The target is a polysaccharide deacetylase family protein from Bacillaceae. Its site is built largely from loops, with some helix and strand, and mixes aromatic side chains with charged ones.

Target sequence: MKNYLLAAVLITFTLSSFASGTALSAASQTPSEASSSAKKPKQEAPSSLKRAKYEKTGHVFWDIPVKEKLVAFTFDDGPDPTFTPQILDALKKYDAKATFFVIGEEAERYPEIVKRQAAEGHEIGNHTYRHRFRDGYSPAMLKKELDKNAEVIKGLTGIKPSIFRPVAGYYDKEIVDTAIEGGYNVILWSWHQETRDWSRPGVAKITRNVISDTRPGDVIIFHDAGGDRSQTVKAVENILEILYKNGYQCTTVSDLLYRSNSMLPEPLQ

The starting design is a 73-residue minibinder: MKRLTEEDLLAMSPEERKQAFKQFIKDMIEFQKNNPDAPRSDLGSKVPNPNGMTYHDFEYQMYLFMKIFDLED

Backbone model:
């Protein structure tokens, strides 16, 4: 009985719902008082995850602040033969440009969709060749994953990807160093723009999560593959309509980087 | 096997979160070792998970940890 696969989608949804107040938070509300009197610092994240450290490299981005009302729609895990074309149709209606972090195996399965993405002016980023969590391989294996996918994308589009999003959004020093050495910027997303669209929370929920706190330079994460993305398609249509009525436009991650001066040399680092 | 919500994580001390993260990474390592060619789909995957979590459960759990750790700084 493989209920955990179905339960995981529901449980992920349910964990978000159940966690919103329930008993576990009450049981261990002991602050870190005992540790704060004995040790310092007590509140740091593991060093491998410190966002500020990686932002200082000039090559790892969550937000890409700009003056203009511009955002980046980003789509992970595609192409998908059903939903990626519907996303492209929605984008075309507004002359919007987006960024697709493509899995190399999927690009080989659906090469005409990748060609369409490039031909319609979208950016294609590297989401590794097989989309495996980094567990069990070295930096050399990650490099092989990035290089193989870059070869596929370049072969289809003529353009080598310059941006990379890690599987599961996981980063550490080895992942970041490998990506930078490979000529990539590492692209996470704006934390307030985590849509959870893959959990299918409802079109209205996805739409509200994006529009309620849209800021210039937001990097918004969606998924165009990996399951039923019909809610994502409809939400993207709604969000595009609302954002464009409010003077926003959608552009590629690399265009945001160019406009933000994030790609220019720092005066002093 | 336990899935940690945002509220569960916020209720932990910083040291408790750090230990929970280490265990979560260990569980993801074991998951990938046991499922090296598992489909990535959240709807079509039949891959067994002895910890009761799917592939997307691990990805969302990772996001929650990363977001919470940013709040600690």
């Amino acid at each position: 009985m493989k209920n955990y696969l179905l339960a995981a989608v529901l449980i992920t949804f349910t964990l978000s719902s159940f966690a919103s107040g329930t008993a576990l938070s009450a049981a261990s509300q002991t602050p870190s008082e005992a540790s704060s009197s004995a040790k310092k610092p007590k509140q740091e994240a593991p060093s491998s995850l410190k966002r500020a450290k990686y932002e200082k490299t000039g090559h790892v981005f969550w937000d890409i602040p700009v003056k203009e009302k511009l955002v980046a729609f980003t789509f992970d895990d595609g192409p998908d033969p059903t939903f990626t074309p519907q996303i492209l149709d929605a984008l075309k209606k507004y002359d919007a440009k987006a960024t697709f972090f493509v899995i190399g195996e999927e690009a080989e399965r659906y090469p005409e969709i990748v060609k369409r993405q490039a031909a319609e002016g979208h950016e294609i980023g590297n989401h590794t060749y097989r989309h495996r969590f980094r567990d069990g391989y070295s930096p050399a294996m990650l490099k092989k994953e990035l290089d193989k996918n870059a070869e596929v994308i370049k072969g289809l589009t003529g353009i080598k990807p310059s941006i990379f999003r890690p599987v599961a959004g996981y980063y550490d020093k080895e992942i970041v160093d490998t990506a930078i050495e490979g000529g990539y910027n590492v692209i996470l997303w704006s934390w307030h723009q985590e849509t959870r669209d893959w959990s299918r929370p409802g079109v209205a929920k996805i739409t509200r999560n994006v529009i309620s706190d849209t800021r210039p330079g937001d990097v918004i994460i969606f998924h165009d593959a990996g399951g039923d993305r019909s809610q994502t398609v409809k939400a993207v249509e709604n969000i595009l309509e609302i954002l464009y009525k409010n003077g926003y436009q959608c552009t590629t991650v690399s265009d945001l980087l160019y406009r933000s001066n994030s790609m220019l040399p720092e005066p002093l680092q | 096997m336990k899935r940690l919500t945002e509220e569960d994580l916020l209720a932990m001390s910083p040291e408790e979160r750090k230990q929970a993260f280490k265990q979560f990474i260990k569980d993801m390592i074991e998951f990938q070792k046991n499922n090296p060619d598992a489909p990535r789909s959240d709807l079509g995957s039949k891959v067994p998970n002895p910890n009761g979590m799917t592939y997307h459960d691990f990805e969302y759990q990772m996001y929650l940890f990363m977001k919470i750790f940013d709040l600690e700084d």

All structures and binding effects here are computed, not measured. Every replacement is made in the binder, and each step is compared with the parent, the best design so far.

We begin with Arg3Lys and His56Met. Loop residue Arg3 has no lasting target contact, while His56, in helix 3, rests on target Trp198. How should this variant rank against the start? Above it, by prediction, so it becomes the parent. Met56 keeps the tryptophan contact, Lys3 stays free, and helix 2 settles against target Tyr137 and Tyr170. Flexible, nonpolar methionine may suit the indole better, though neither replacement is tested alone.

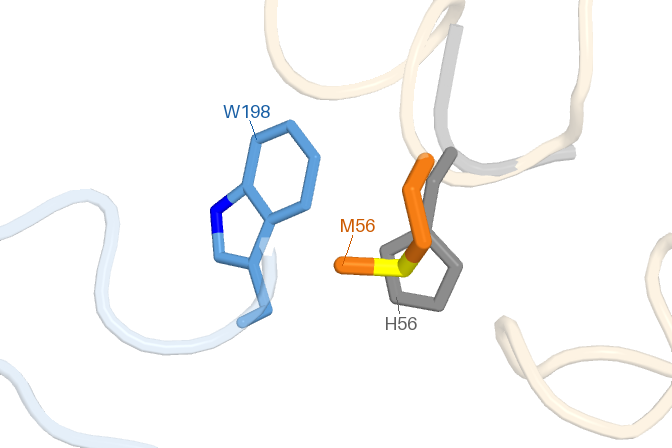
His56Met beside target Trp198, with the old side chain gray, the new one orange and target residues blue. Here and below, any dashes link polar atoms that lie close in one sampled model; the description keeps to bonds found in a majority of the models.

Lys33, in helix 2, lies against target Arg134. Is binding up, down or flat after Lys33Arg? Down, in the model. Arg33 only grazes Arg134, and binder Ile29 loses that contact too. The broader charged group may fit poorly beside another arginine.

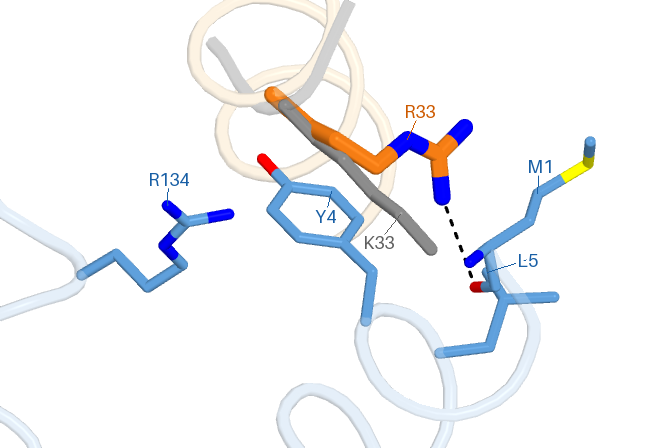
Lys33Arg with target Arg134, Met1, Tyr4 and Leu5.

Loop residue Arg40 touches target Ile103 and His131 and forms salt bridges with Glu105 and Glu106. Binder Phe69, in helix 3, meets target Pro46 and Leu49. Would dropping Arg40His with Phe69Trp mean missing a better binder? No, predicted binding declines. His40 gains target Asp77 but loses the bridges, and the bulkier Trp69 only skims the surface. Either could be responsible.

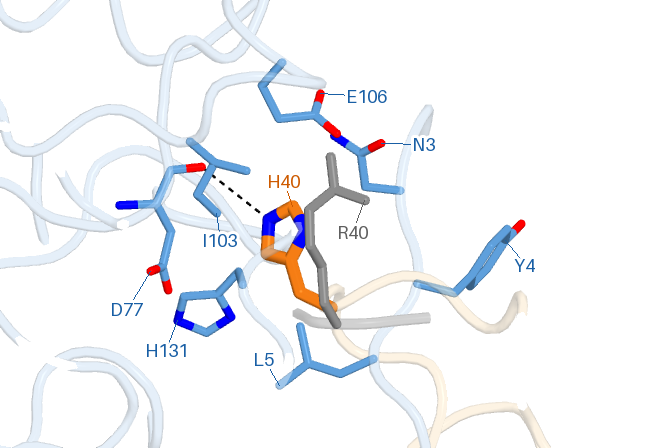
Arg40His with target Asp77, Ile103, Glu106 and His131.

Met66, in helix 3, sits among target Leu49, Tyr170, Tyr171 and Trp191. Where does Met66Gln rank? Above the parent in predicted binding, and it carries forward. Gln66 hydrogen-bonds to the backbone of target Gly169 and Tyr171. Its amide probably satisfies polar groups that methionine could only cover.

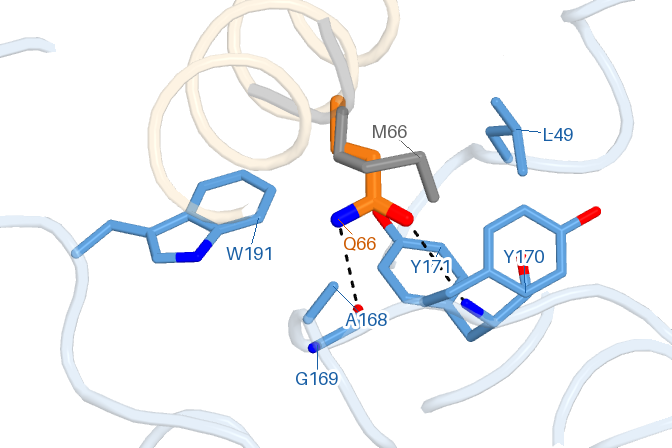
Met66Gln with target Leu49, Gly169, Tyr170, Tyr171 and Trp191.

Next come Arg40Thr, at the salt-bridging arginine, and Tyr63Phe in helix 3. Tyr63 contacts target Trp189, Trp191 and Glu194, and hydrogen-bonds to the Trp191 backbone. Up, down or flat? Computed binding goes up, and both join the parent. Thr40 hydrogen-bonds to target His131, binder Pro36 and Asp37 engage target Arg130, and Phe63 keeps the ring contacts without the hydroxyl. A smaller residue 40 may let the loop settle closer, but the credit cannot be divided.

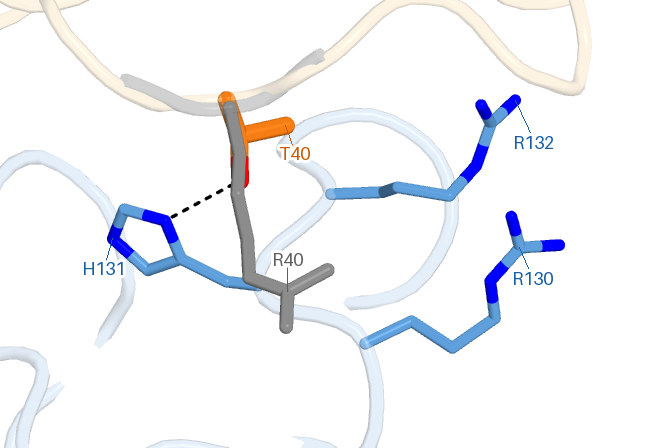
Arg40Thr with target Arg130, His131 and Arg132.

Ile25, in helix 2, nestles among target Phe133, Tyr137 and Tyr170, while binder Leu71, in helix 3, brushes target Lys50. Would skipping Ile25Met with Leu71Glu cost us an improvement? No, binding is expected to weaken. Met25 loses Tyr137 and Glu71 finds no stable partner, so a poorer aromatic fit is one possible cause.

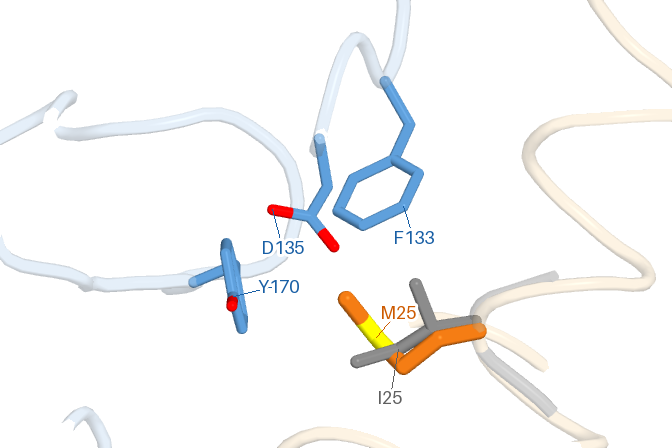
Ile25Met with target Phe133, Asp135 and Tyr170.

Ile25Met now comes with Tyr60Gly, at a helix 3 residue lying against target Arg196 and Trp198. How does this pair rank? Below the parent, by prediction. Met25 retains only target Phe133, and Gly60 hardly reaches Trp198. Glycine removes a broad contact surface and may also loosen the helix.

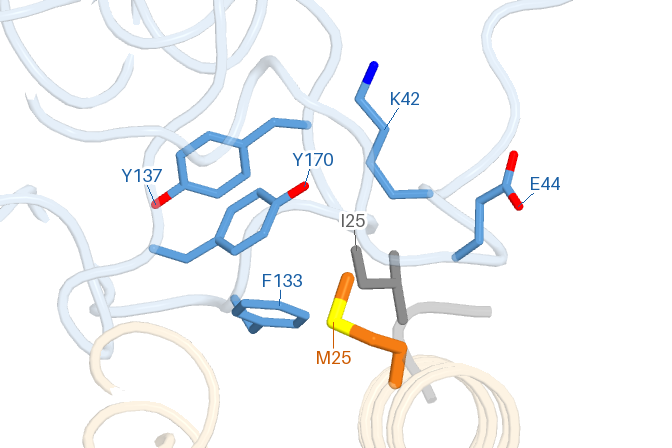
Ile25Met with target Phe133, Tyr137 and Tyr170.

In helix 3, Tyr55 hydrogen-bonds to the backbone of target His131 and Phe133, and Phe58 leans on target Phe133 and Ala168. Which way does binding go after Tyr55Asp and Phe58Tyr? Far down, in the model. Neither new residue holds a contact. Aspartate is probably too short to stand in for tyrosine, and a hydroxyl at 58 may suit that nonpolar patch poorly.

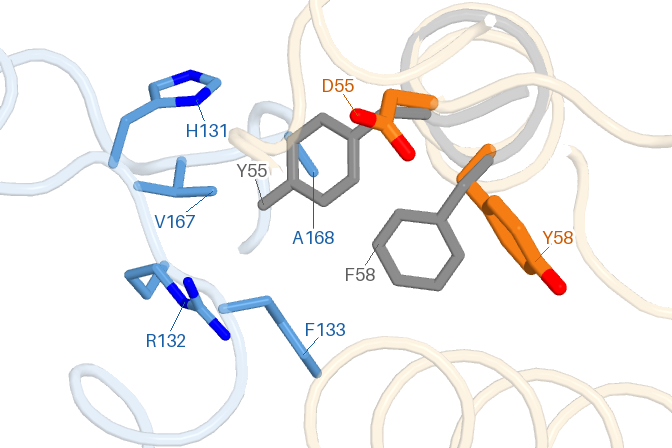
Tyr55Asp and Phe58Tyr with target His131, Phe133 and Ala168.

Asn51Leu changes a loop residue with no regular partner, and Phe63Val changes the ring against target Trp189, Trp191 and Glu194. Would leaving them out lose a better binder? No, predicted binding falls sharply. Leu51 remains unengaged and Val63 reaches only Trp189, suggesting that spanning this patch takes a large side chain.

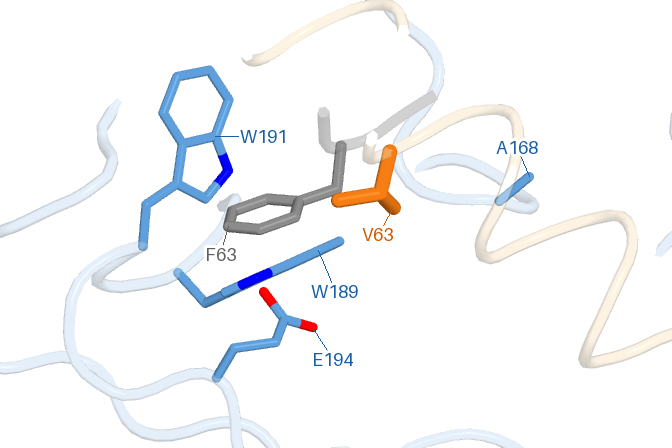
Phe63Val with target Ala168, Trp189, Trp191 and Glu194.

Loop residue Asp37 pairs with target Arg130, and the binder's terminal Asp73 grazes target Lys50. Where do Asp37Ala and Asp73Thr place the design? Far below the parent in computed binding. Thr73 still grazes the lysine, but Ala37 cannot form the salt bridge, which may have steadied the loop.

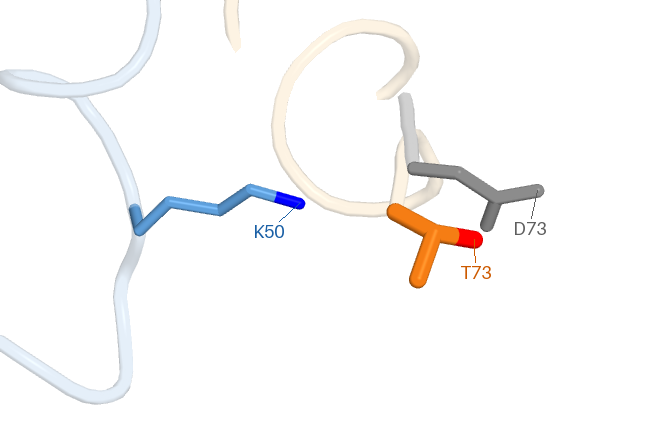
Asp73Thr beside target Lys50.

Ser45 sits in a loop without a persistent target contact. Up, down or flat after Ser45Asp? Flat, by prediction, so the parent stays. Asp45 also finds no partner, which probably explains the tolerance.

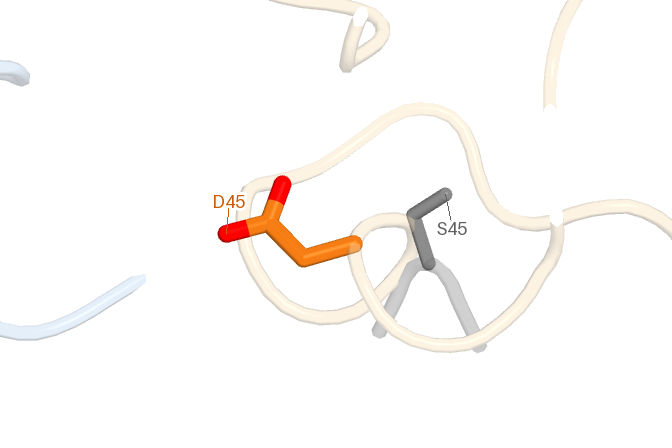
Ser45Asp, with no target residue near enough to draw.

Ile25Met now appears alone, facing target Phe133, Tyr137 and Tyr170. Would discarding it mean missing a gain? No, modelled binding declines. Met25 reaches the same rings, but the binder moves: Ile29 leaves target Phe133, and Tyr55 loses its hydrogen bond to target His131. Branched isoleucine may seat the helix better.

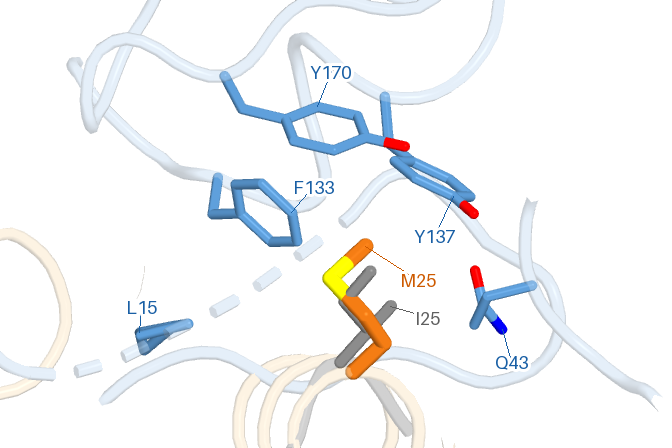
Ile25Met with target Phe133, Tyr137, Tyr170, Leu15 and Gln43.

Loop residue Asp42 makes a backbone hydrogen bond with target Gly226 and a salt bridge with Arg229. Binder Met56 touches target Trp198 and His223. How does Asp42Pro with Met56His rank? Far below the parent, the model says. Pro42 meets target Asp77 instead, having neither the backbone NH nor the charge of aspartate, and His56 keeps only Trp198. Both losses may matter.

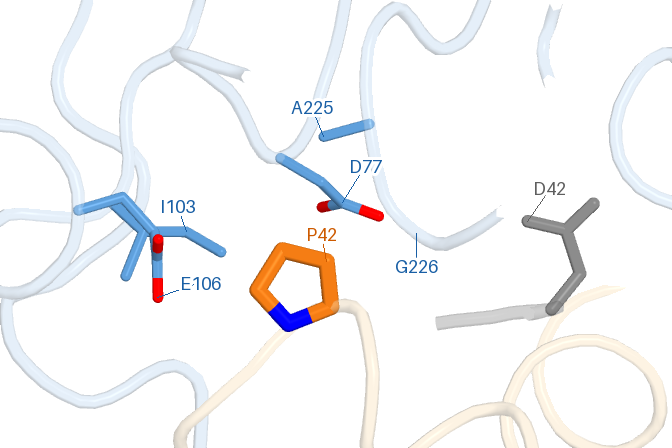
Asp42Pro with target Asp77, Ala225 and Gly226.

Loop residue Leu4 has no lasting contact, and Lys22, in helix 2, just reaches target Glu44. Does binding rise, fall or hold after Leu4Met and Lys22Tyr? It is predicted to hold, and neither is kept. Met4 stays free, while Tyr22 lies against target Gln43 and hydrogen-bonds to the Glu44 backbone. The contacts do not explain why no gain follows.

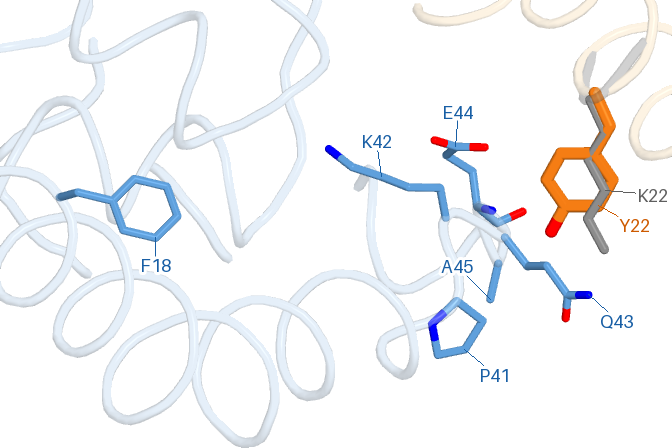
Lys22Tyr with target Lys42, Gln43 and Glu44.

Phe21, in helix 2, rests on target Tyr170, next to the binder's lightly engaged Lys22. Would passing over Phe21Lys with Lys22Val forfeit a better binder? No, expected binding drops steeply. Lys21 ends up near target Lys50, and Val22 has no partner. Trading an aromatic contact for charge repulsion is a plausible cause.

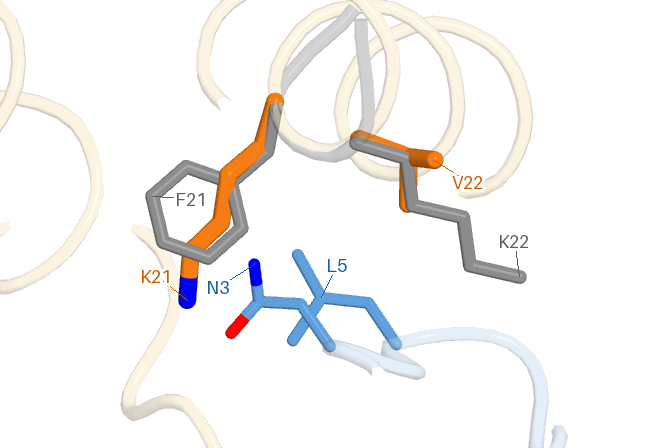
Phe21Lys and Lys22Val with target Asn3 and Leu5.

Ile29, in helix 2, contacts target Phe133, Arg134 and Tyr137, and binder Phe58 meets target Phe133 and Ala168. Where does Ile29Ser with Phe58Trp land? Far below the parent in predicted binding. Both positions lose those partners. Serine may be too small and polar, and tryptophan too large.

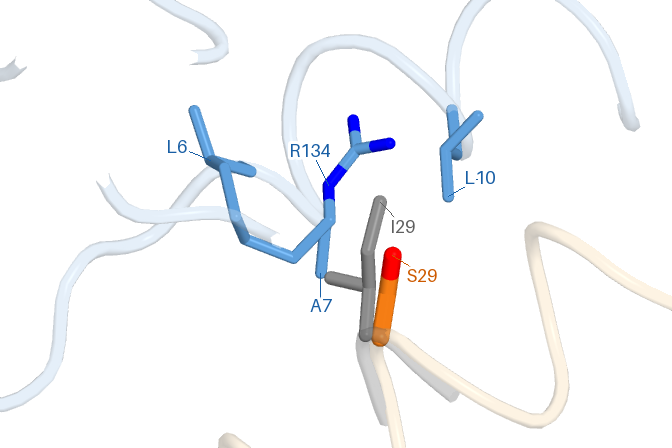
Ile29Ser with target Leu6, Ala7, Leu10 and Arg134.

Gln23Met alters an unengaged helix 2 residue, and Asp42Asn alters the partner of target Gly226 and Arg229. Up, down or flat? Far down, as computed. Met23 stays free, and Asn42 still hydrogen-bonds to Gly226 but loses the salt bridge. Binder Asp37 also parts from target Arg130. Together with the proline variant, this suggests that the charge at 42 matters, though neither was tried alone.

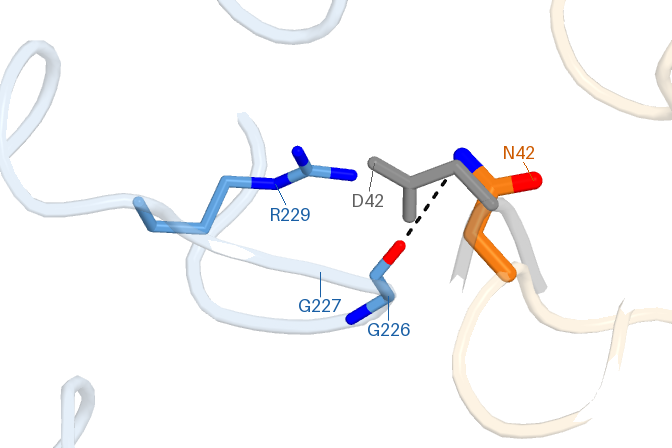
Asp42Asn with target Gly226, Gly227 and Arg229.

The best design carries Arg3Lys, Arg40Thr, His56Met, Tyr63Phe and Met66Gln. It is predicted to bind far better than the start, with a confidently modelled interface.

Final sequence: MKKLTEEDLLAMSPEERKQAFKQFIKDMIEFQKNNPDAPTSDLGSKVPNPNGMTYMDFEYQMFLFQKIFDLED

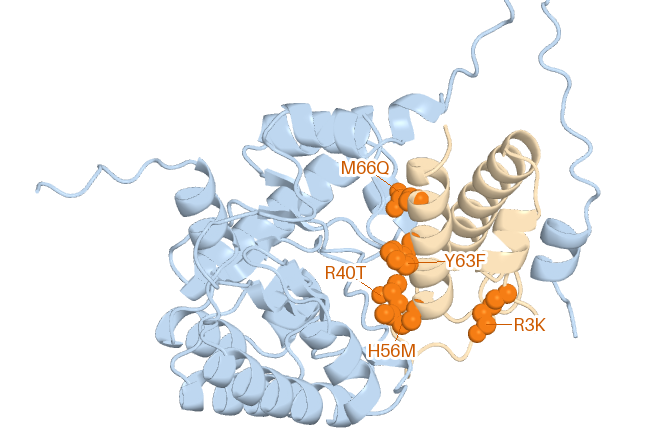
The final complex, with the target pale blue, the binder pale orange and side chains that differ from the start as orange spheres.

So what does this target want? The predictions favor closely fitting nonpolar side chains over target Phe133, Tyr137 and Tyr170, supplied by binder Phe21, Ile25, Ile29 and Phe58. Against the target's tryptophans, they favor methionine at 56 and aromatic rings at 60 and 63. Polar anchors complete the fit: Gln66 and Tyr55 bond to target backbone, Thr40 bonds to target His131, and Asp37 and Asp42 pair with target Arg130 and Arg229.

The same predictions argue against neutralizing those aspartates, shrinking the interface rings, enlarging Phe58, or placing lysine at 21, methionine at 25 or arginine at 33. Of these preferences, only those at 25, 33 and 66 rest on single replacements, and the others are inferred from pairs.